Side-chain changes in a minibinder against a DUF3558 domain protein

A methionine on a helix marks this site on the DUF3558 domain-containing protein of Streptosporangium sandarakinum. Near it lie aromatic side chains, and beyond those a stretch of strands and loops. The binder is a 64-residue minibinder that lays two helices across this surface. Every effect on binding described here, like every structure, is predicted by computation and has not been measured.

Target sequence: MIPRCTIYRPRQALIGTLLAGFFLSACSAGGTTDVASSRTLANPDAVVDAMNEAGIKCVNLQLLRLDEPKPTITAGSCTLFTESGEWAGSVKIMTSTKSSDELYAAEAAFYHQPDITAMTTFPIWIAQGDGWTVSCGTGQDQAERIAVALGGKAVSIAG

Starting binder: QYKSWKDLSKEEFLEVRRDALEVKAALARVPPGSPEARRLRARYRILWDIVWKYIMFNGMNNLQ

Co-folded model of the target and the binder:
Amino acid sequence: MIPRCTIYRPRQALIGTLLAGFFLSACSAGGTTDVASSRTLANPDAVVDAMNEAGIKCVNLQLLRLDEPKPTITAGSCTLFTESGEWAGSVKIMTSTKSSDELYAAEAAFYHQPDITAMTTFPIWIAQGDGWTVSCGTGQDQAERIAVALGGKAVSIAG
Amino acid sequence: QYKSWKDLSKEEFLEVRRDALEVKAALARVPPGSPEARRLRARYRILWDIVWKYIMFNGMNNLQ
């Protein structure tokens, strides 16, 4: 009920149907284009491209300034739209050339800022992979969908 | 109605944040599946989008 990024779930099994022949099998280890567990997304543009390829329409990527300048971290946001063209919120995307651990720390620091914490219901779930995170301040289900789509995992940030 | 997060003054930002917190409190008092809850969630999503982007774009005041 909290500020949820509404990532449109492909309930019509669109992804499942289109992937069922051989790439939903990424869940069964068969797909090559969806071998997301090995995929490296080096910058927010690459993350957005992967999201759109997976049917998570996110457009109008805009780079964002971080609280602390870190040459290894790039942050941005893009705007989510449903298949019907309705605005569905935004996501925050971060990538690192150094480590996934520094991204988790940056996400935790973001959510622990007083102005953000007051608006947050913890735990917050984010999608994280090798050198990238995607967060929208929402629940575990949406973080898991992004993680499956991009080859990462859902991780939580405690209050 | 609110300005774009890019155009907010600090005072206007504080107003958006206050409104968001009021919506969050109101959500806790209404049935989760109600039309009122849906309206409040839609409004909260808009306010949240403004608040988090303002903070990311402007950084925290206590940094350098």
């Amino acid at each position: 009920m909290i500020p949820r990024c509404t990532i449109y779930r492909p309930r019509q099994a669109l992804i499942g149907t289109l992937l069922a022949g051989f790439f939903l099998s990424a869940c069964s280890a068969g797909g090559t284009t969806d071998v997301a567990s090995s995929r490296t997304l080096a910058n927010p543009d690459a993350v957005v491209d992967a999201m759109n390829e997976a049917g998570i329409k996110c457009v109008n990527l805009q780079l964002l300034r971080l609280d602390e300048p870190k040459p290894t971290i790039t942050a941005g946001s893009c705007t989510l739209f449903t298949e019907s063209g309705e605005w569905a919120g935004s996501v925050k995307i971060m990538t690192s050339t150094k480590s996934s651990d520094e991204l988790y720390a940056a996400e935790a620091a973001f959510y622990h800022q007083p102005d953000i914490t007051a608006m947050t219901t913890f735990p917050i779930w984010i999608a994280q992979g090798d050198g990238w995170t995607v967060s929208c301040g929402t629940g575990q289900d949406q973080a898991e969908r992004i993680a499956v789509a991009l080859g990462g995992k859902a991780v939580s940030i405690a209050g | 109605q609110y300005k774009s997060w890019k155009d907010l003054s600090k005072e206007e930002f504080l107003e958006v944040r206050r409104d968001a917190l009021e919506v969050k409190a109101a959500l806790a008092r209404v049935p989760p599946g109600s039309p009122e809850a849906r309206r409040l969630r839609a409004r909260y999503r808009i306010l949240w989008d403004i608040v988090w982007k303002y903070i990311m774009f402007n950084g925290m005041n206590n940094l350098q």

In the starting model, the methionine, target M119, is surrounded by binder A20, L21 and K24 from the first helix and Y44, W48 and V51 from the second. Binder R17 forms a salt bridge with target D115. The second helix also crosses the strands, where its D49 and K53 hydrogen-bond to target S90, and its W52 and M56 rest against target L64, K92 and F110. Each step alters the baseline, meaning the best design so far, and is compared with it.

Step 1, R45F+F57E, ranks about level with the starting design, which remains the baseline. Both positions are on the second helix. Phenylalanine at 45 covers the same target residues as arginine did: W87, A88 and G89. Binder F57 only grazed target R65, whereas the glutamate lies against L64 and R65 and hydrogen-bonds to the R65 backbone. Binder M56 also gains a backbone hydrogen bond with target D67. These added contacts bring the pair no net advantage.

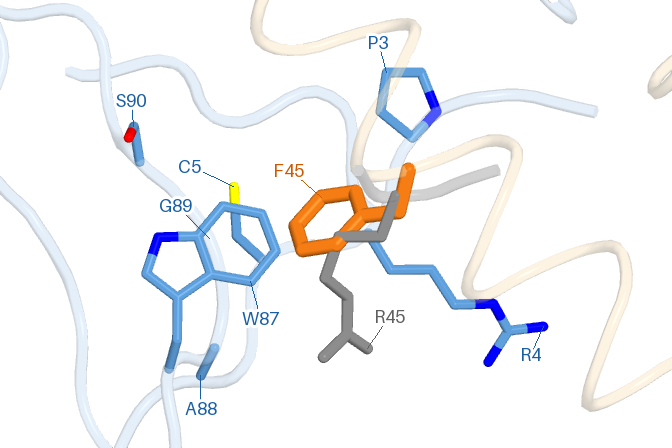
R45F beside target W87, A88 and G89, with the old side chain in gray, the new one in orange and target residues in blue. Only one of the repeated predictions is pictured each time, with dashes for its possible hydrogen bonds; some don't hold up in repeat predictions, and the text doesn't count them.

Step 2, K6S, outperforms the baseline in silico by a wide margin. In the loop ahead of the first helix, the lysine only brushed target Q62, and the serine makes no lasting contact. Elsewhere, binder M56 moves from target L64 to A75 and G76, and binder F57 settles against Q62. Removing a long, charged side chain may let the end of the second helix seat differently, though the contacts do not establish this. K6S is carried forward.

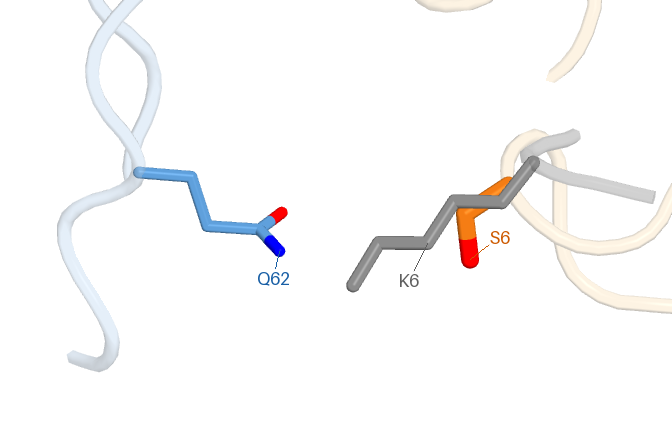
K6S, shown with target Q62.

Step 3, S4H+K53L, ranks lower and is set aside. Binder position 4, in the opening loop, has no stable contact as either residue. On the second helix, leucine replaces the hydrogen bond from K53 to target S90 with simple packing. Binder W52 gains a hydrogen bond to target Y111 but leaves S77, and binder W48 trades target I116 for T120. This step alone cannot assign the loss to either change.

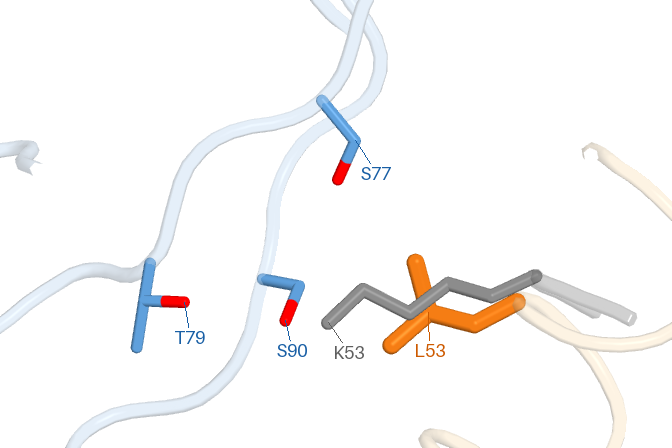
K53L near target S77, T79 and S90.

Step 4, W48H+M60T, is predicted to diminish binding greatly. Binder W48 filled the space among target Y111, I116 and M119, while the smaller, more polar histidine scarcely reaches M119. In the binder's tail, T60 makes hydrogen bonds to target D67 and Q113, where M60 had no steady partner. The binder shifts, and its K53 loses the bond to target S90. A plausible reading is that polar contacts at the rim cannot repay the loss of a large ring in a hydrophobic patch, but the changes are not separated.

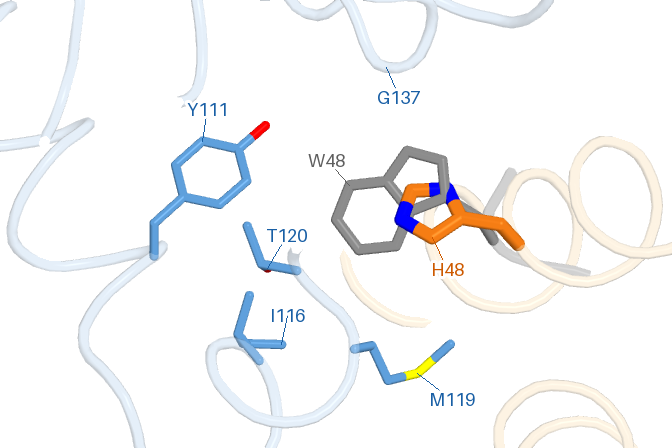
W48H among target Y111, I116, M119 and T120.

Step 5, F57E on its own, is inferior by the score. In this baseline, binder F57 lies against target Q62, L64 and S77. Glutamate keeps L64 and again bonds to the R65 backbone, but the pose moves and binder M56 leaves target A75 and G76. The ring has more contact to lose here than it had in step 1, which may explain the different result, although R45F was also present then.

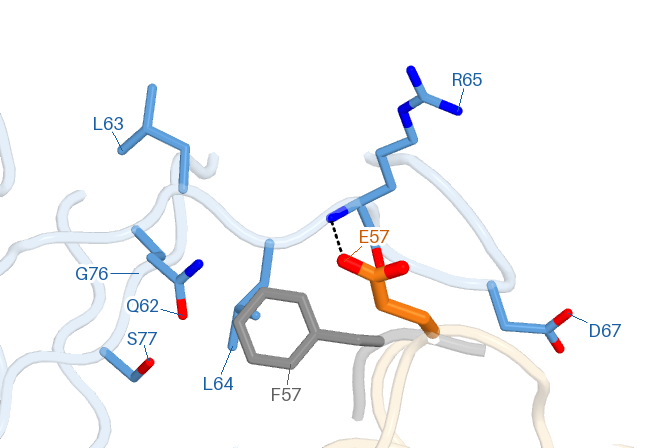
F57E with target Q62, L64, R65 and S77.

With Y44W+D49Q, step 6 is far less likely to bind, by the model. Both original residues anchor the second helix to the target's main chain: Y44 hydrogen-bonds to the backbone of M119, and D49 to the backbone and side chain of S90 while touching W87. The variant cannot be placed reliably, so its contacts are unknown. Such bonds depend on exact reach and angle, and either replacement could spoil them.

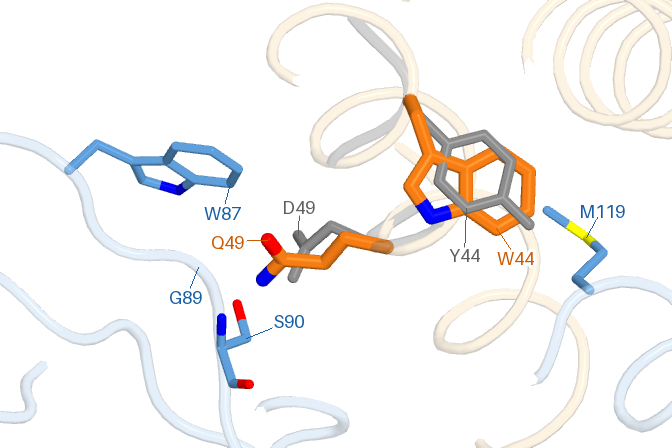
Y44W+D49Q laid onto the earlier design's pose, with target W87, G89, S90 and M119.

Step 7, M56E, underperforms badly in silico. Late in the second helix, the methionine touched target A75, G76, K92 and F110. Glutamate keeps K92 and F110, reaches L66, and adds a salt bridge to K92 and a backbone hydrogen bond with D67. It gives up A75 and G76, however, and binder A20 loses target M119. Stripping water from a carboxylate beside an aromatic ring probably costs more than the salt bridge returns.

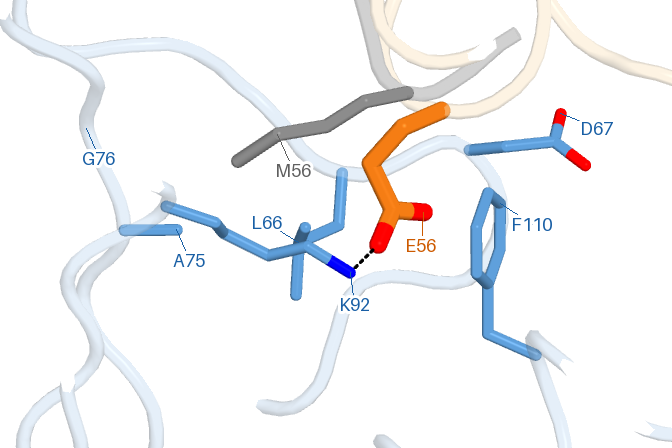
M56E among target D67, A75, G76, K92 and F110.

Step 8 combines two earlier changes as M56E+F57E and ranks far lower. Binder E56 pairs with target K92, and binder E57 with target R65, yet E56 also sits near the like charge of target E107. The pose shifts, and binder A20 and L21 lose target M119 and A118 respectively. Each change is unfavorable alone, and matching both to positive partners does not appear to replace the nonpolar packing.

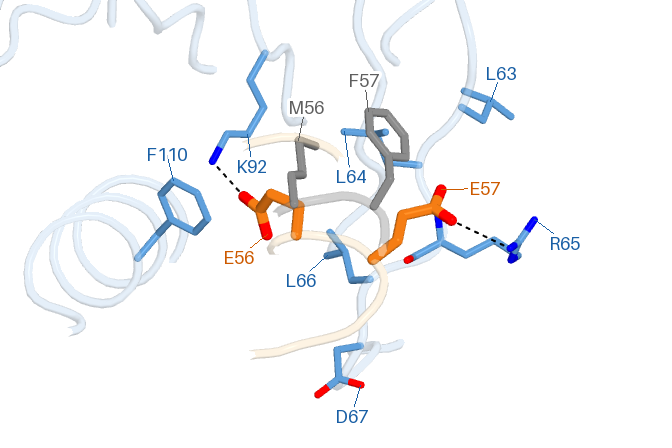
M56E+F57E with target L64, R65, D67, K92 and F110.

For step 9, W52N, the prediction is sharply diminished binding. From the second helix, the tryptophan spanned target S77, S90, V91 and K92 on the strands and F110 on a helix. With asparagine, the model finds no dependable placement for the binder. A small amide cannot cover the area of an indole ring, which suggests that this span is a main support of the interface.

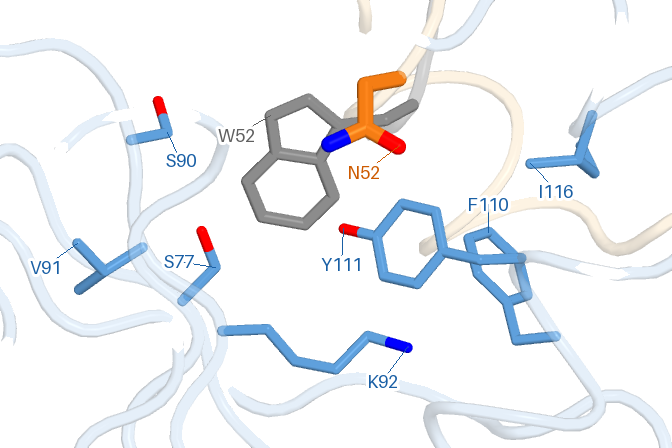
W52N with target S77, S90, V91, K92 and F110.

Step 10, S4H alone, is far inferior by the score. The serine had no steady contact, and the histidine only skims target Q62. Farther away, binder D49 loses its bond to the backbone of target S90, and binder W52 loses its contact with S90. The local contacts do not explain so large an effect. Since S4H fared less badly alongside K53L in step 3, the leucine may have offset some of the harm.

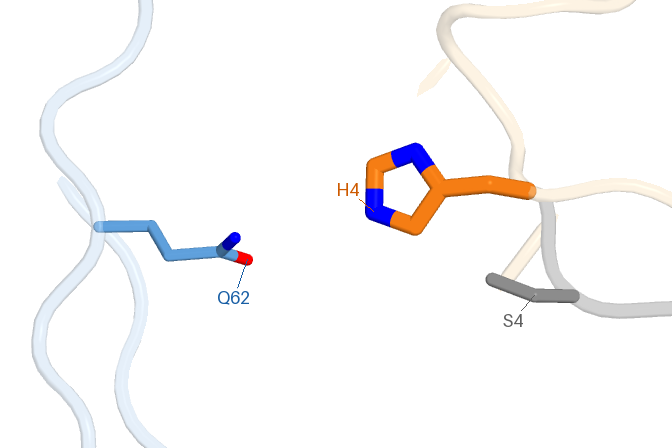
S4H, shown with target Q62.

Step 11, M56S, leaves the design much less likely to bind, by the model. Serine makes only glancing contact with target L64, R65, K92 and F110, where methionine lay firmly against A75, G76, K92 and F110, and the binder shifts. Taken with M56E, this suggests that the position needs both length and nonpolar character.

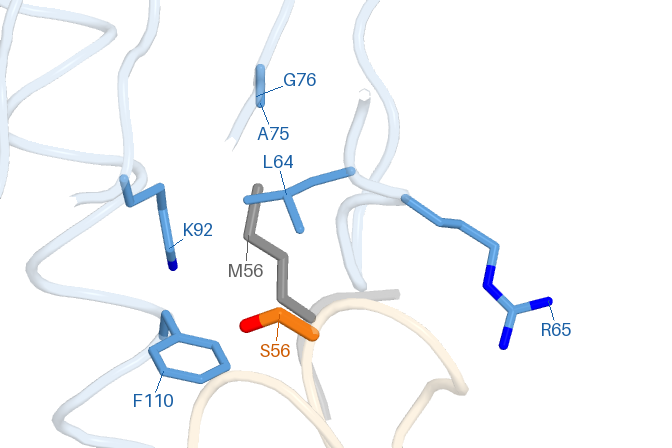
M56S near target A75, G76, K92 and F110.

Step 12, L21R+W52F, ranks far below the baseline. On the first helix, arginine keeps the leucine's contact with target A118 and adds M119. Binder F52 holds target S90, K92 and F110 and gains Y111, but no longer reaches S77 or V91. The pose moves, and binder K53 loses its bond to target S90. The smaller ring, the new charge beside a nonpolar patch, or both could be responsible.

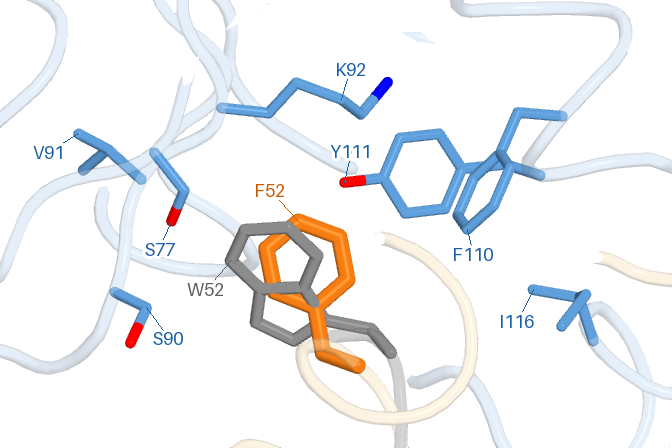
W52F among target S77, S90, V91, K92, F110 and Y111.

Step 13, A20R+L63R, underperforms heavily in silico. Binder A20 sat against target M119, and binder L63, in the tail, against target A106. The variant yields no trustworthy pose. Both changes put a long, charged side chain at a nonpolar contact, a likely source of trouble, but their shares cannot be told apart.

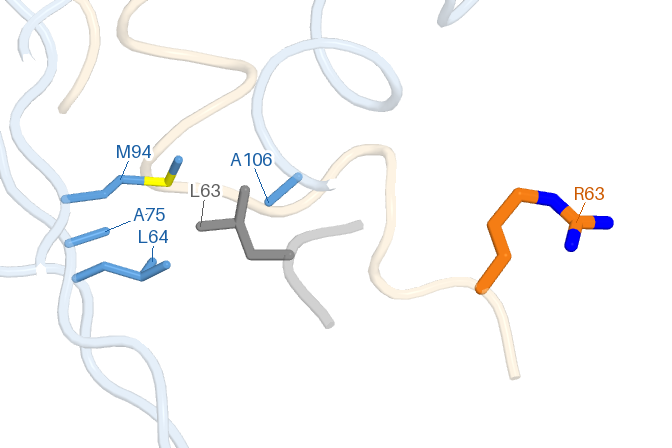
Binder L63R laid onto the earlier design's pose, with target L64, A75, M94 and A106.

Step 14, A20L+K53L, is predicted to boost binding. Leucine at 20 offers target M119 more hydrophobic surface than alanine did, and leucine at 53 rests on target S90 in place of the lysine's hydrogen bond. The binder shifts so that its L21 also meets M119 and its Y44 hydrogen-bonds to the backbone and side chain of target T121. The salt bridge from binder R17 to target D115 is lost. Closer enclosure of M119 may outweigh that loss, though neither change is tested alone. Both join K6S in the new baseline.

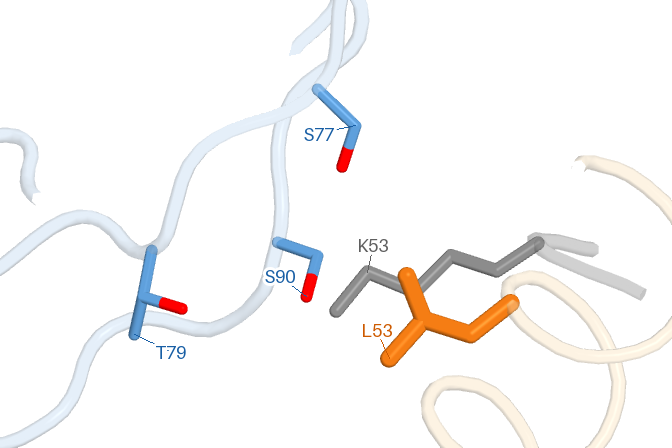
K53L with target S77, T79 and S90.

Step 15, L20I, ranks lower than this new baseline. Both isomers touch target M119, and the only other difference is that binder W52 gains target V91, so the contacts do not explain the drop. Isoleucine branches closer to the backbone, which may suit the helix or the fit against M119 less well.

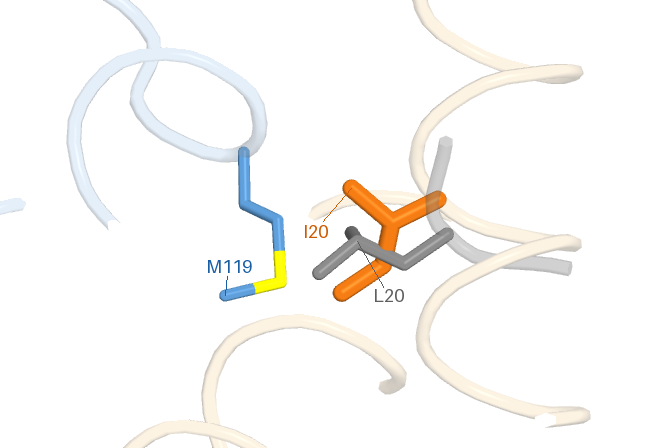
L20I beside target M119.

Step 16, L63M, makes no appreciable difference by the score, and the baseline stays. This residue of the binder's tail now lies against target D115, and methionine does the same. The position seems to accept either of these similarly sized nonpolar side chains.

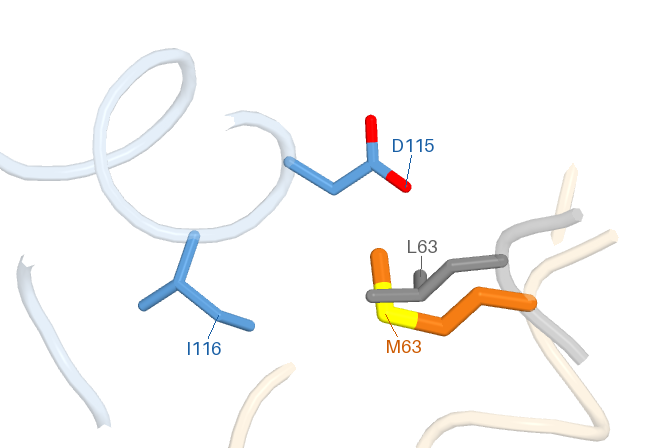
Binder L63M near target D115 and I116.

With D49E+W52F, step 17 is much less likely to bind, by the model. Glutamate preserves the aspartate's hydrogen bonds to target S90 and its contact with W87. Phenylalanine touches target K92 and F110, but lacks the tryptophan's contacts with S77 and S90 and has no ring NH to donate to Y111. Binder M60 also lets go of target D67. Suspicion falls on W52F, which step 12 shares, but it is never isolated.

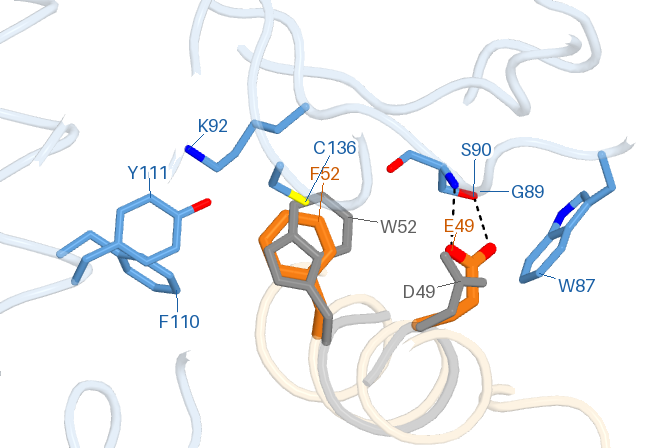
D49E+W52F with target W87, S90, K92, F110 and Y111.

Step 18, F57W, is markedly inferior by the score. Phenylalanine at the end of the second helix touched target Q62 and L64, while tryptophan keeps only L64. The larger ring apparently fits this loop less well, although that modest difference hardly accounts for the size of the drop.

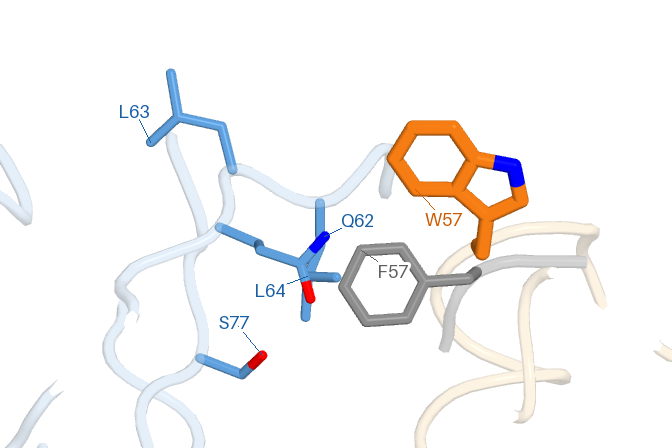
F57W beside target Q62, L64 and S77.

Step 19, K24H+Q64N, ranks far lower. From the first helix, K24 reached along target M119 and T120 to hydrogen-bond with the backbones of A118 and T120. Histidine retains only the M119 contact. At the binder's C terminus, the shorter asparagine loses the bond that Q64 made to target D115, and the binder adopts a different pose. Both changes shorten a hydrogen-bonding side chain, and either may contribute.

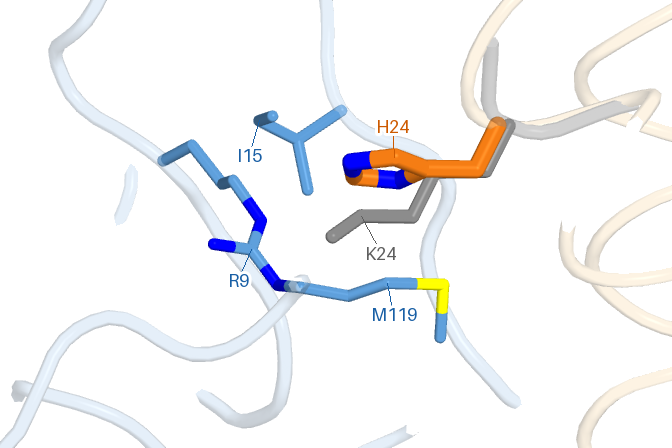
K24H with the old binder laid onto the new pose, showing target R9, I15 and M119.

The best design overall is the one from step 14, K6S+A20L+K53L. It ranks far higher than the start, and its interface is predicted with confidence.

Final binder: QYKSWSDLSKEEFLEVRRDLLEVKAALARVPPGSPEARRLRARYRILWDIVWLYIMFNGMNNLQ

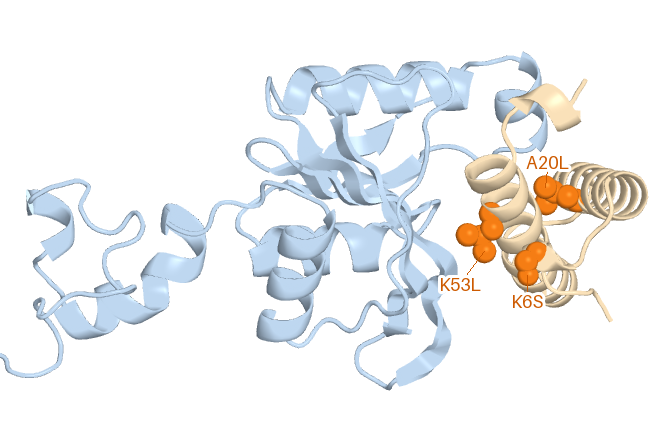
The whole final complex, with the target in pale blue, the binder in pale orange and the side chains that differ from the start as orange spheres.

The predictions favor a binder that encloses target M119 in nonpolar side chains, here L20, L21, W48, V51 and I55, with leucine preferred to isoleucine at 20. Around that patch they favor hydrogen bonds to the target's main chain: a long lysine at binder 24 for A118 and T120, a tyrosine at 44 for M119 and T121, and an aspartate at 49 for S90. The evidence for these three, and for the large ring at 48, comes from paired changes.

Across the strands and target F110, the predictions favor tryptophan at binder 52, a long nonpolar residue such as methionine at 56, and phenylalanine at 57 against target Q62 and L64. Leucine at 53 suits target S90 in the company of L20. In the binder's opening loop, serine is preferred to histidine at 4 and to lysine at 6 despite making no steady contact, while tail position 63 takes leucine or methionine. The changes to avoid, by these predictions, are shrinking the tryptophans at 48 and 52, enlarging the ring at 57, and putting charged or small polar residues at the nonpolar contacts, even where a new salt bridge appears in the model.